Biochemist: The target is chorismate mutase from Atribacterota: MDYQTNPMRGIRGAITVERDNANEIAAATLLLFETMMEKNQLVPDDVTAVFITVTHDLKSAFPARSIRKIEKYRFLPLMCAQEIPVEGALKRCIRLMMIAFCPSASQDAIRHVYLGETQKLRMDLKGENNG

The starting design is a 74-residue minibinder: MTKEELKELKEEAIKEVKEAMKKEKSDDDDATLRIARRLAGKVDIDDDGDDLYDLLLTIIETALKIRKERKALN

The two are predicted to dock like this:
């Protein structure tokens, strides 16, 4: 078997919260992550790394904590960062980039997940192929 | 908290998710998100941390499972 046919994929997601609140950030991050796992039929061992950004208005918690503290994800590499503060960008936004082994899906079949007010970012993804 | 207390909290959370999802007429991702976020948002994670993250996971997984089962029936 040619190992070059075993695809690694980038999976993107985003979610907004109503307030800068630790419980809201934890619940939203975990919901986003679990939805991305479910929609792409992933198990923990499929996931190579997760990168999480928050907009500068979210300061009450590390979003990765809600994933890292779950036993089945304790060895999952996670990194948090702040998003570049572009004027007019979406507020109270958590973004997630997942690098995962997805042998049954081409990159264009990957199910990216946009929840809450992040539908604007979803439109950008669909527009990329047209323009 | 004790293992038994956590088990009871999980069982009650599963019941609440099932009841909320049963009343919800829409089966789209936004409806599932609203229910899961509302119920998960009631969990206060500051003191008993690790156990309460497991409760958060139970709430979210239950909602996603019910959504998936509904879509498979349609």
């Amino acid at each position: 078997m040619d190992y070059q046919t075993n695809p690694m994929r980038g999976i993107r997601g985003a979610i907004t919260v109503e307030r800068d609140n630790a419980n809201e950030i934890a619940a939203a991050t975990l919901l986003l992550f679990e939805t991305m796992m479910e929609k792409n039929q992933l198990v923990p061992d499929d996931v190579t790394a997760v990168f999480i950004t928050v907009t500068h208005d979210l300061k009450s918690a590390f979003p990765a904590r809600s994933i890292r503290k779950i036993e089945k994800y304790r060895f999952l590499p996670l990194m948090c960062a702040q998003e570049i503060p572009v004027e007019g960008a979406l507020k109270r936004c958590i973004r997630l980039m997942m690098i995962a082994f997805c042998p049954s899906a081409s990159q264009d079949a990957i199910r990216h997940v946009y929840l809450g007010e992040t539908q604007k970012l979803r439109m950008d993804l669909k527009g990329e192929n047209n323009g | 908290m004790t293992k038994e207390e956590l088990k009871e909290l999980k069982e009650e959370a599963i019941k609440e998710v099932k009841e909320a999802m049963k009343k919800e007429k829409s089966d789209d991702d936004d409806a599932t998100l609203r229910i899961a976020r509302r119920l998960a948002g009631k969990v206060d994670i500051d003191d008993d941390g690790d156990d309460l993250y497991d409760l958060l996971l139970t709430i979210i997984e239950t909602a996603l499972k019910i959504r998936k089962e509904r879509k498979a029936l349609n």

How does it sit?

Structural biologist: Its second and third helices cover target L30 and L31, using L33, A36, R37, L57 and I60. Binder Y53 lies against target R65, S66 and K69, while salt bridges reach target E38, K39, K69 and K72. All structures and outcomes here are computed from predicted interfaces, not measured.

Biochemist: Binder L64 rests against target E34. Does L64->F raise, lower or preserve binding?

Structural biologist: It lowers predicted binding. The ring adds target T35 and E38, but binder R37 and I45 lose their hydrogen bonds, which may outweigh that gain.

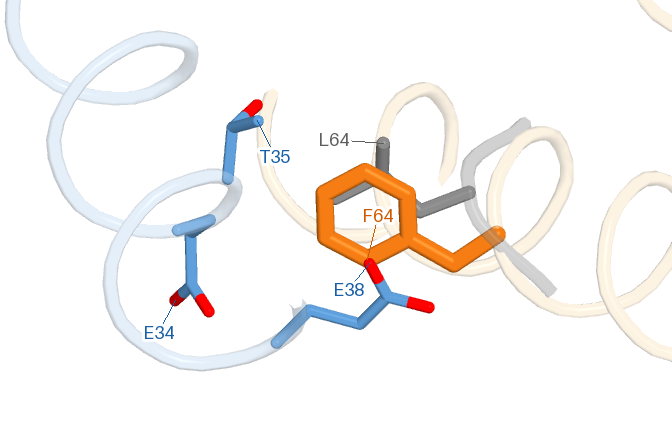
L64->F beside target E34, T35 and E38, with the old side chain gray, the new orange and the target blue. Here and below, any dashes link polar atoms that lie close in one sampled model; the description keeps to bonds found in a majority of the models.

Biochemist: Binder V43 grazes target N23, and Y53 hydrogen-bonds to target R65. Does combining V43->N and Y53->S hurt?

Structural biologist: Yes, predicted binding falls sharply. Neither replacement holds a contact, and the binder shifts. Losing the ring may matter, but the two effects are entangled.

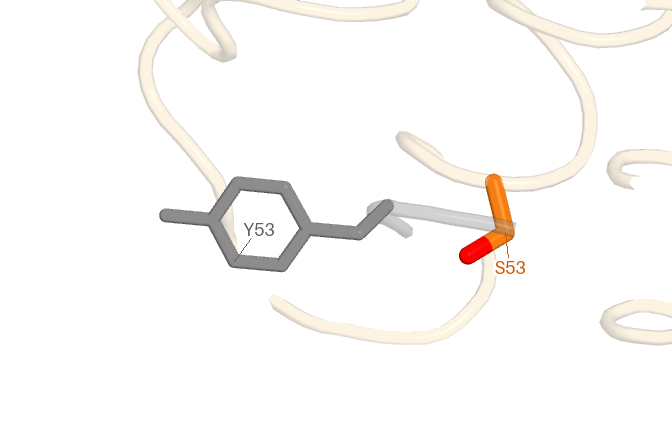
Y53->S, with the old binder overlaid on the new pose.

Biochemist: Say we pair L64->F, beside target E34, with G49->E, at a loop position lacking steady contacts. Gain, loss or no real change?

Structural biologist: A predicted gain, making this the working design. F64 covers target L31, E34, T35 and E38, and binder D44 hydrogen-bonds to target N23. Since L64->F alone hurts, G49->E makes the difference, though E49 has no steady contact to explain why.

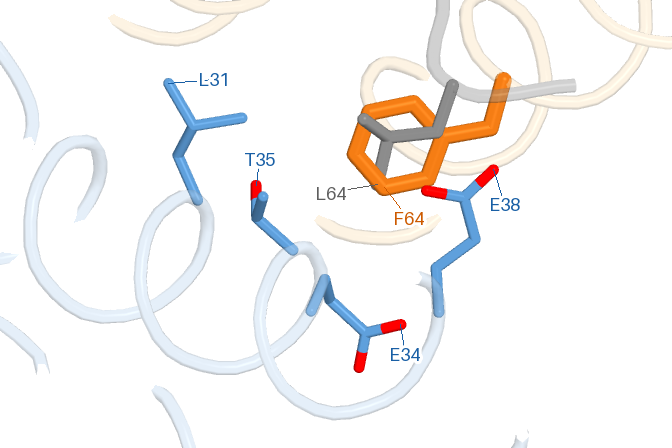
L64->F beside target L31, E34, T35 and E38.

Biochemist: Binder I45 hydrogen-bonds through its backbone to target N23, and F64 covers that helical patch. What do I45->N and F64->N together do to binding?

Structural biologist: They lower it greatly in the prediction. N45 loses its hold, and N64 reaches only target E38. Either hydrophobic side chain could be missed.

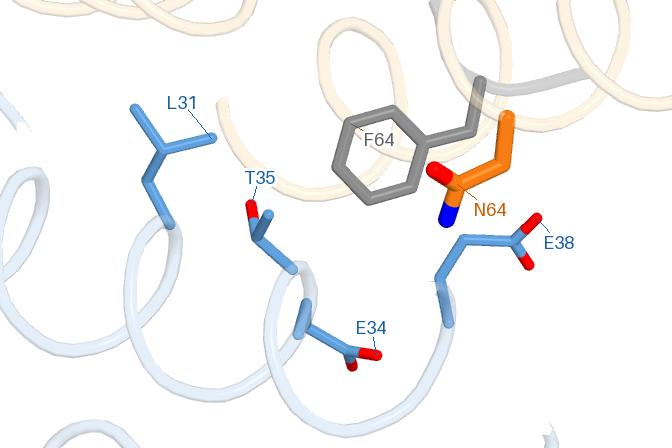
F64->N beside target L31, E34, T35 and E38.

Biochemist: Binder L33 touches target L31. Does L33->H hurt?

Structural biologist: No, it is predicted to help, and joins the working design. H33 spans target L31 and L115, and binder V43 gains a backbone hydrogen bond to target N23. The flat ring may fit both leucines better.

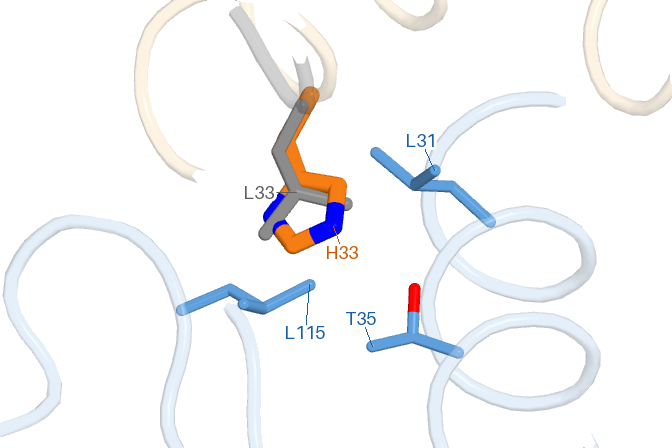
L33->H beside target L31, T35 and L115.

Biochemist: Binder R37 lies against target I15 and L31 and hydrogen-bonds to the target's T16 backbone. Is R37->T a gain, a loss or neither?

Structural biologist: A large predicted loss. T37 touches only target E24, and is probably too short to replace arginine's packing and hydrogen bond.

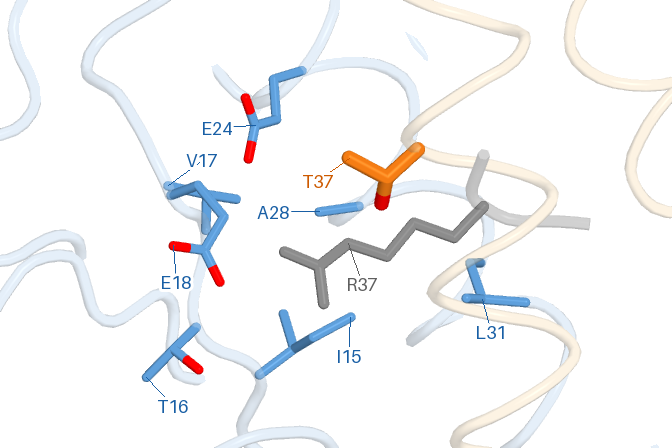
R37->T near target I15, T16, E24 and L31.

Biochemist: Binder K68 has no lasting target contact. Does K68->R raise, lower or preserve binding?

Structural biologist: It preserves predicted binding. R68 forms a salt bridge with target E38 while binder R67 loses its own, apparently an even trade. The working design keeps K68.

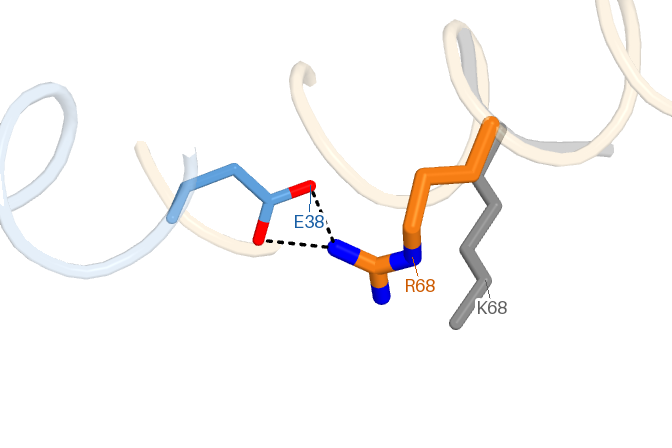
K68->R beside target E38.

Biochemist: Binder F64 covers target L31, E34, T35 and E38. Does F64->N hurt by itself?

Structural biologist: Yes, severely, in the model. N64 retains only target E38, the pose moves, and binder R37 loses its original contacts. A small polar amide seems a poor cover for this patch.

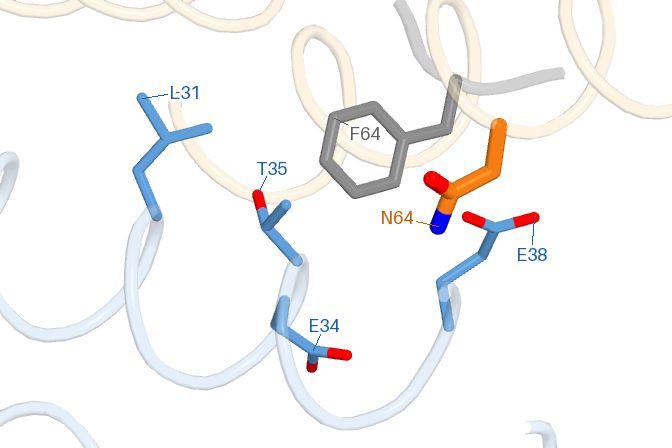
F64->N beside target L31, E34, T35 and E38.

Biochemist: Binder V43 hydrogen-bonds through its backbone to target N23. Say we introduce V43->Y: gain, loss or little change?

Structural biologist: A large computed loss. The variant cannot be placed reliably, so contacts offer no explanation.

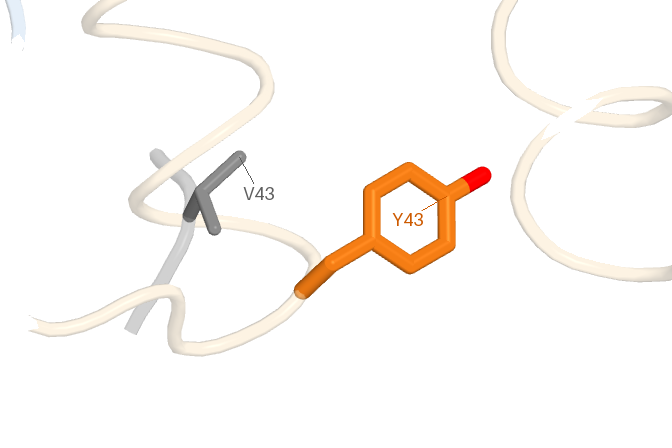
V43->Y, with the variant overlaid on the earlier pose.

Biochemist: Binder T32 has no steady partner, while R37 holds target I15, T16 and L31. Where do T32->V and R37->T together take binding?

Structural biologist: Far lower, by prediction. The binder shifts, V32 only brushes target L31, and T37 holds nothing. R37->T alone is damaging enough to be the likely cause.

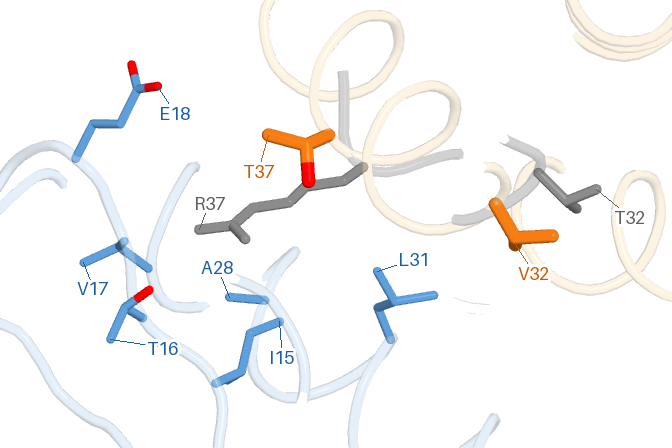
R37->T and T32->V near target I15, T16 and L31.

Biochemist: Binder D30 also lacks a steady partner. Does D30->N hurt when combined with R37->T, replacing that same arginine?

Structural biologist: Yes, the pair greatly weakens predicted binding. In a shifted pose, N30 touches target L115 and hydrogen-bonds to the target's G116 backbone, while T37 meets target E24. These apparently cannot replace the arginine's contacts.

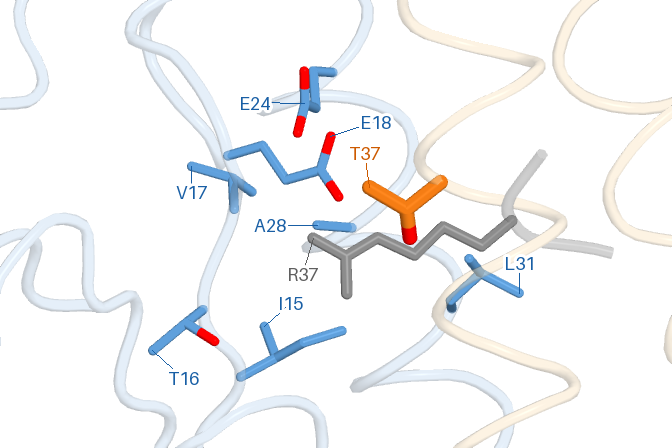
R37->T near target I15, T16, E24 and L31.

Biochemist: Binder Y53 lies along target R65, S66 and K69. Gain, loss or no real change for Y53->Q?

Structural biologist: A large predicted loss. Q53 touches only target I70, and binder R37 loses its usual partners. The broad ring probably steadies the binder against those long arginine and lysine side chains.

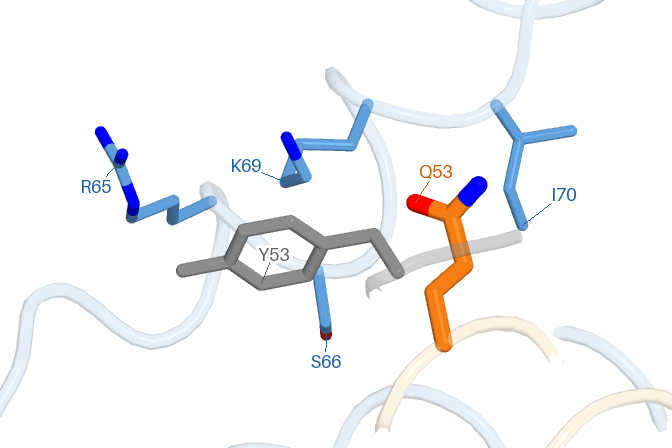
Y53->Q beside target R65, S66, K69 and I70.

Biochemist: Binder G41 skims target N23 and A27, and R37 reaches target I15, T16 and L31. Does G41->A with R37->T raise, lower or preserve binding?

Structural biologist: It lowers predicted binding steeply. A41 meets target E24, but T37 merely grazes target A27 and L31. An added methyl seems no substitute for arginine's reach.

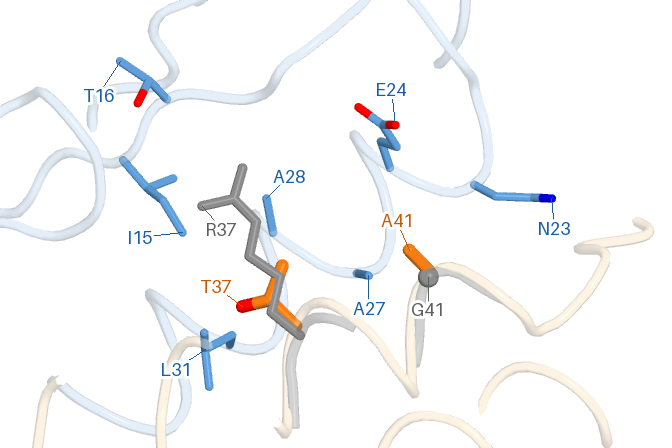
R37->T and G41->A near target N23, E24, A27 and L31.

Biochemist: Binder D50 forms a salt bridge with target K69. Does D50->Y hurt?

Structural biologist: Yes, modelled binding weakens. Tyrosine still touches that lysine but cannot pair with its charge, suggesting the carboxylate matters.

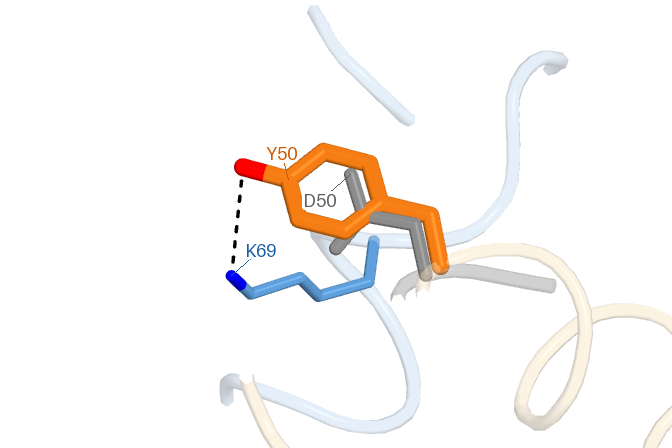
D50->Y beside target K69.

Biochemist: Say we make R37->P, replacing the binder's link to target I15, T16 and L31. Gain, loss or neither?

Structural biologist: A predicted loss. P37 meets target E24 and A28 in a shifted pose. Proline cannot donate the hydrogen bond and may strain the helix, though the contacts don't explain why it costs less than threonine.

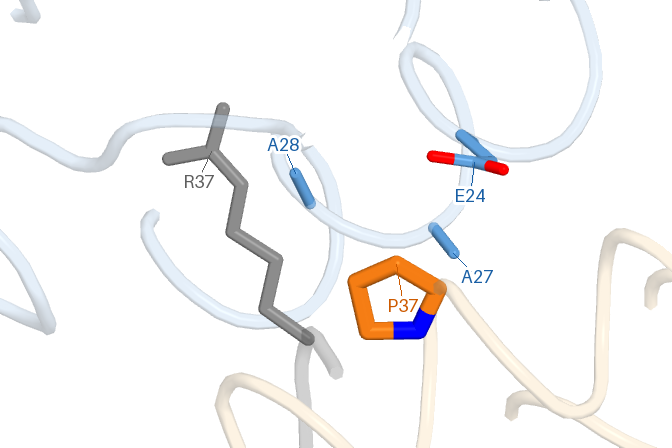
R37->P near target E24, A27 and A28, with the old binder overlaid on the new pose.

Biochemist: Binder A40 touches target A27, and Y53 lines target R65, S66 and K69. What does A40->R with Y53->D do to binding?

Structural biologist: It is predicted to lower it greatly. D53 hydrogen-bonds to target S66 and pairs with target K69, but R40 makes only glancing contact and the binder shifts. Crowding at position 40 or the missing ring could be responsible.

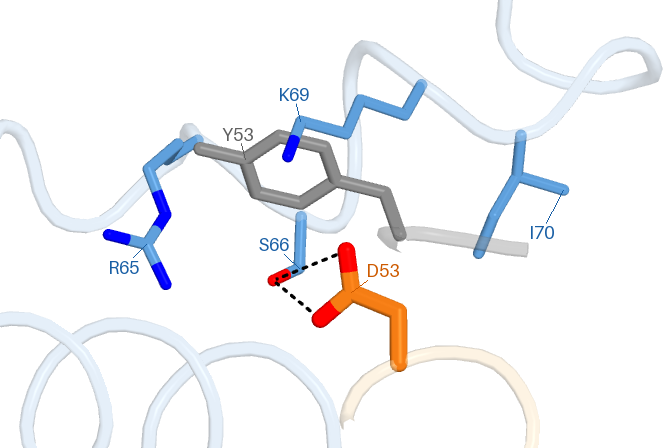
Y53->D beside target R65, S66, K69 and I70.

Biochemist: Binder I60 sits against target L30, L31 and E34. Does I60->L hurt?

Structural biologist: Yes, predicted binding drops. Leucine keeps those neighbours, but the pose moves and binder R37 leaves target I15 and L31. Isoleucine's branching may seat the helix better.

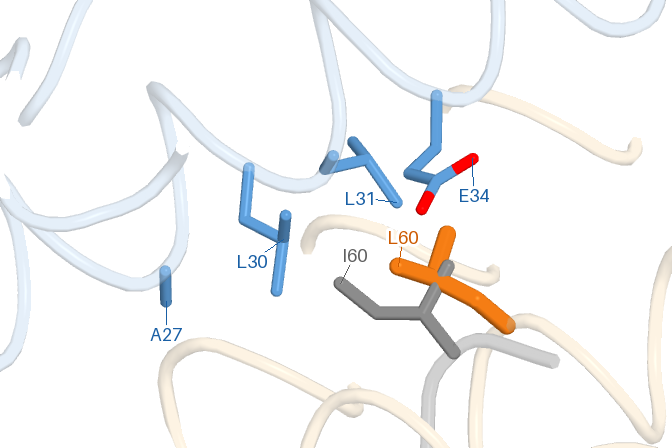
I60->L beside target A27, L30, L31 and E34.

Biochemist: Binder L57 contacts target E34 and I70. Gain, loss or no real change with L57->V?

Structural biologist: A large predicted loss. V57 touches target L30 and I70 but leaves E34, and the binder's loop loses contacts. Valine's shorter reach and lower helix preference may both contribute.

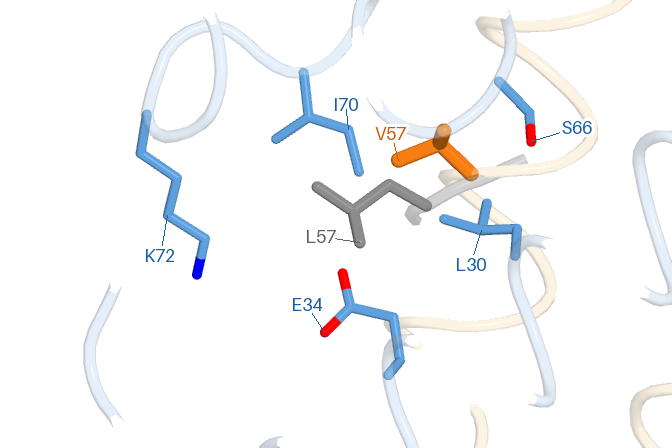
L57->V near target L30, E34 and I70.

Biochemist: Which design comes out best?

Structural biologist: The working design with the mutations L33->H, G49->E and L64->F, which has a confidently modelled interface and far better predicted binding than the start: MTKEELKELKEEAIKEVKEAMKKEKSDDDDATHRIARRLAGKVDIDDDEDDLYDLLLTIIETAFKIRKERKALN

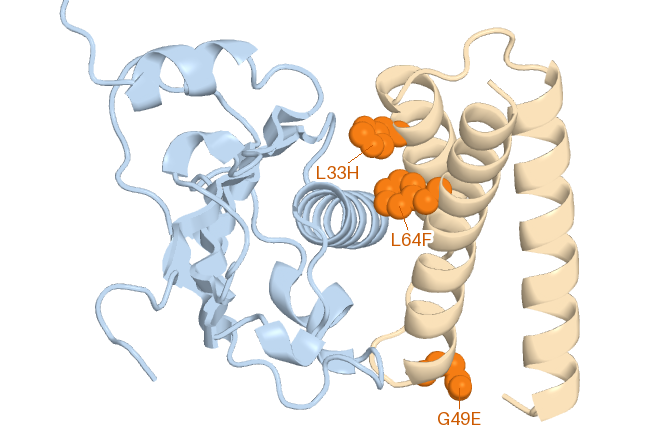
The final complex, with the target pale blue, the binder pale orange and the changed side chains as orange spheres.

Biochemist: What does this target want from a binder?

Structural biologist: The predictions favor well-fitted hydrophobic side chains along the target helix bearing L30, L31 and E34: binder L57, I60 and F64, the last helping only in company with E49. They also favor histidine at binder position 33 against target L31 and L115, a long arginine at 37 reaching the target's T16 backbone, an aromatic ring at 53 along target R65 and K69, and a negative charge at 50.

They disfavor shortening binder residues 37 or 57, smaller polar replacements at 53 or 64, tyrosine at 43, and even changing the branching at 60. New contacts elsewhere tend not to repay the loss of these anchors.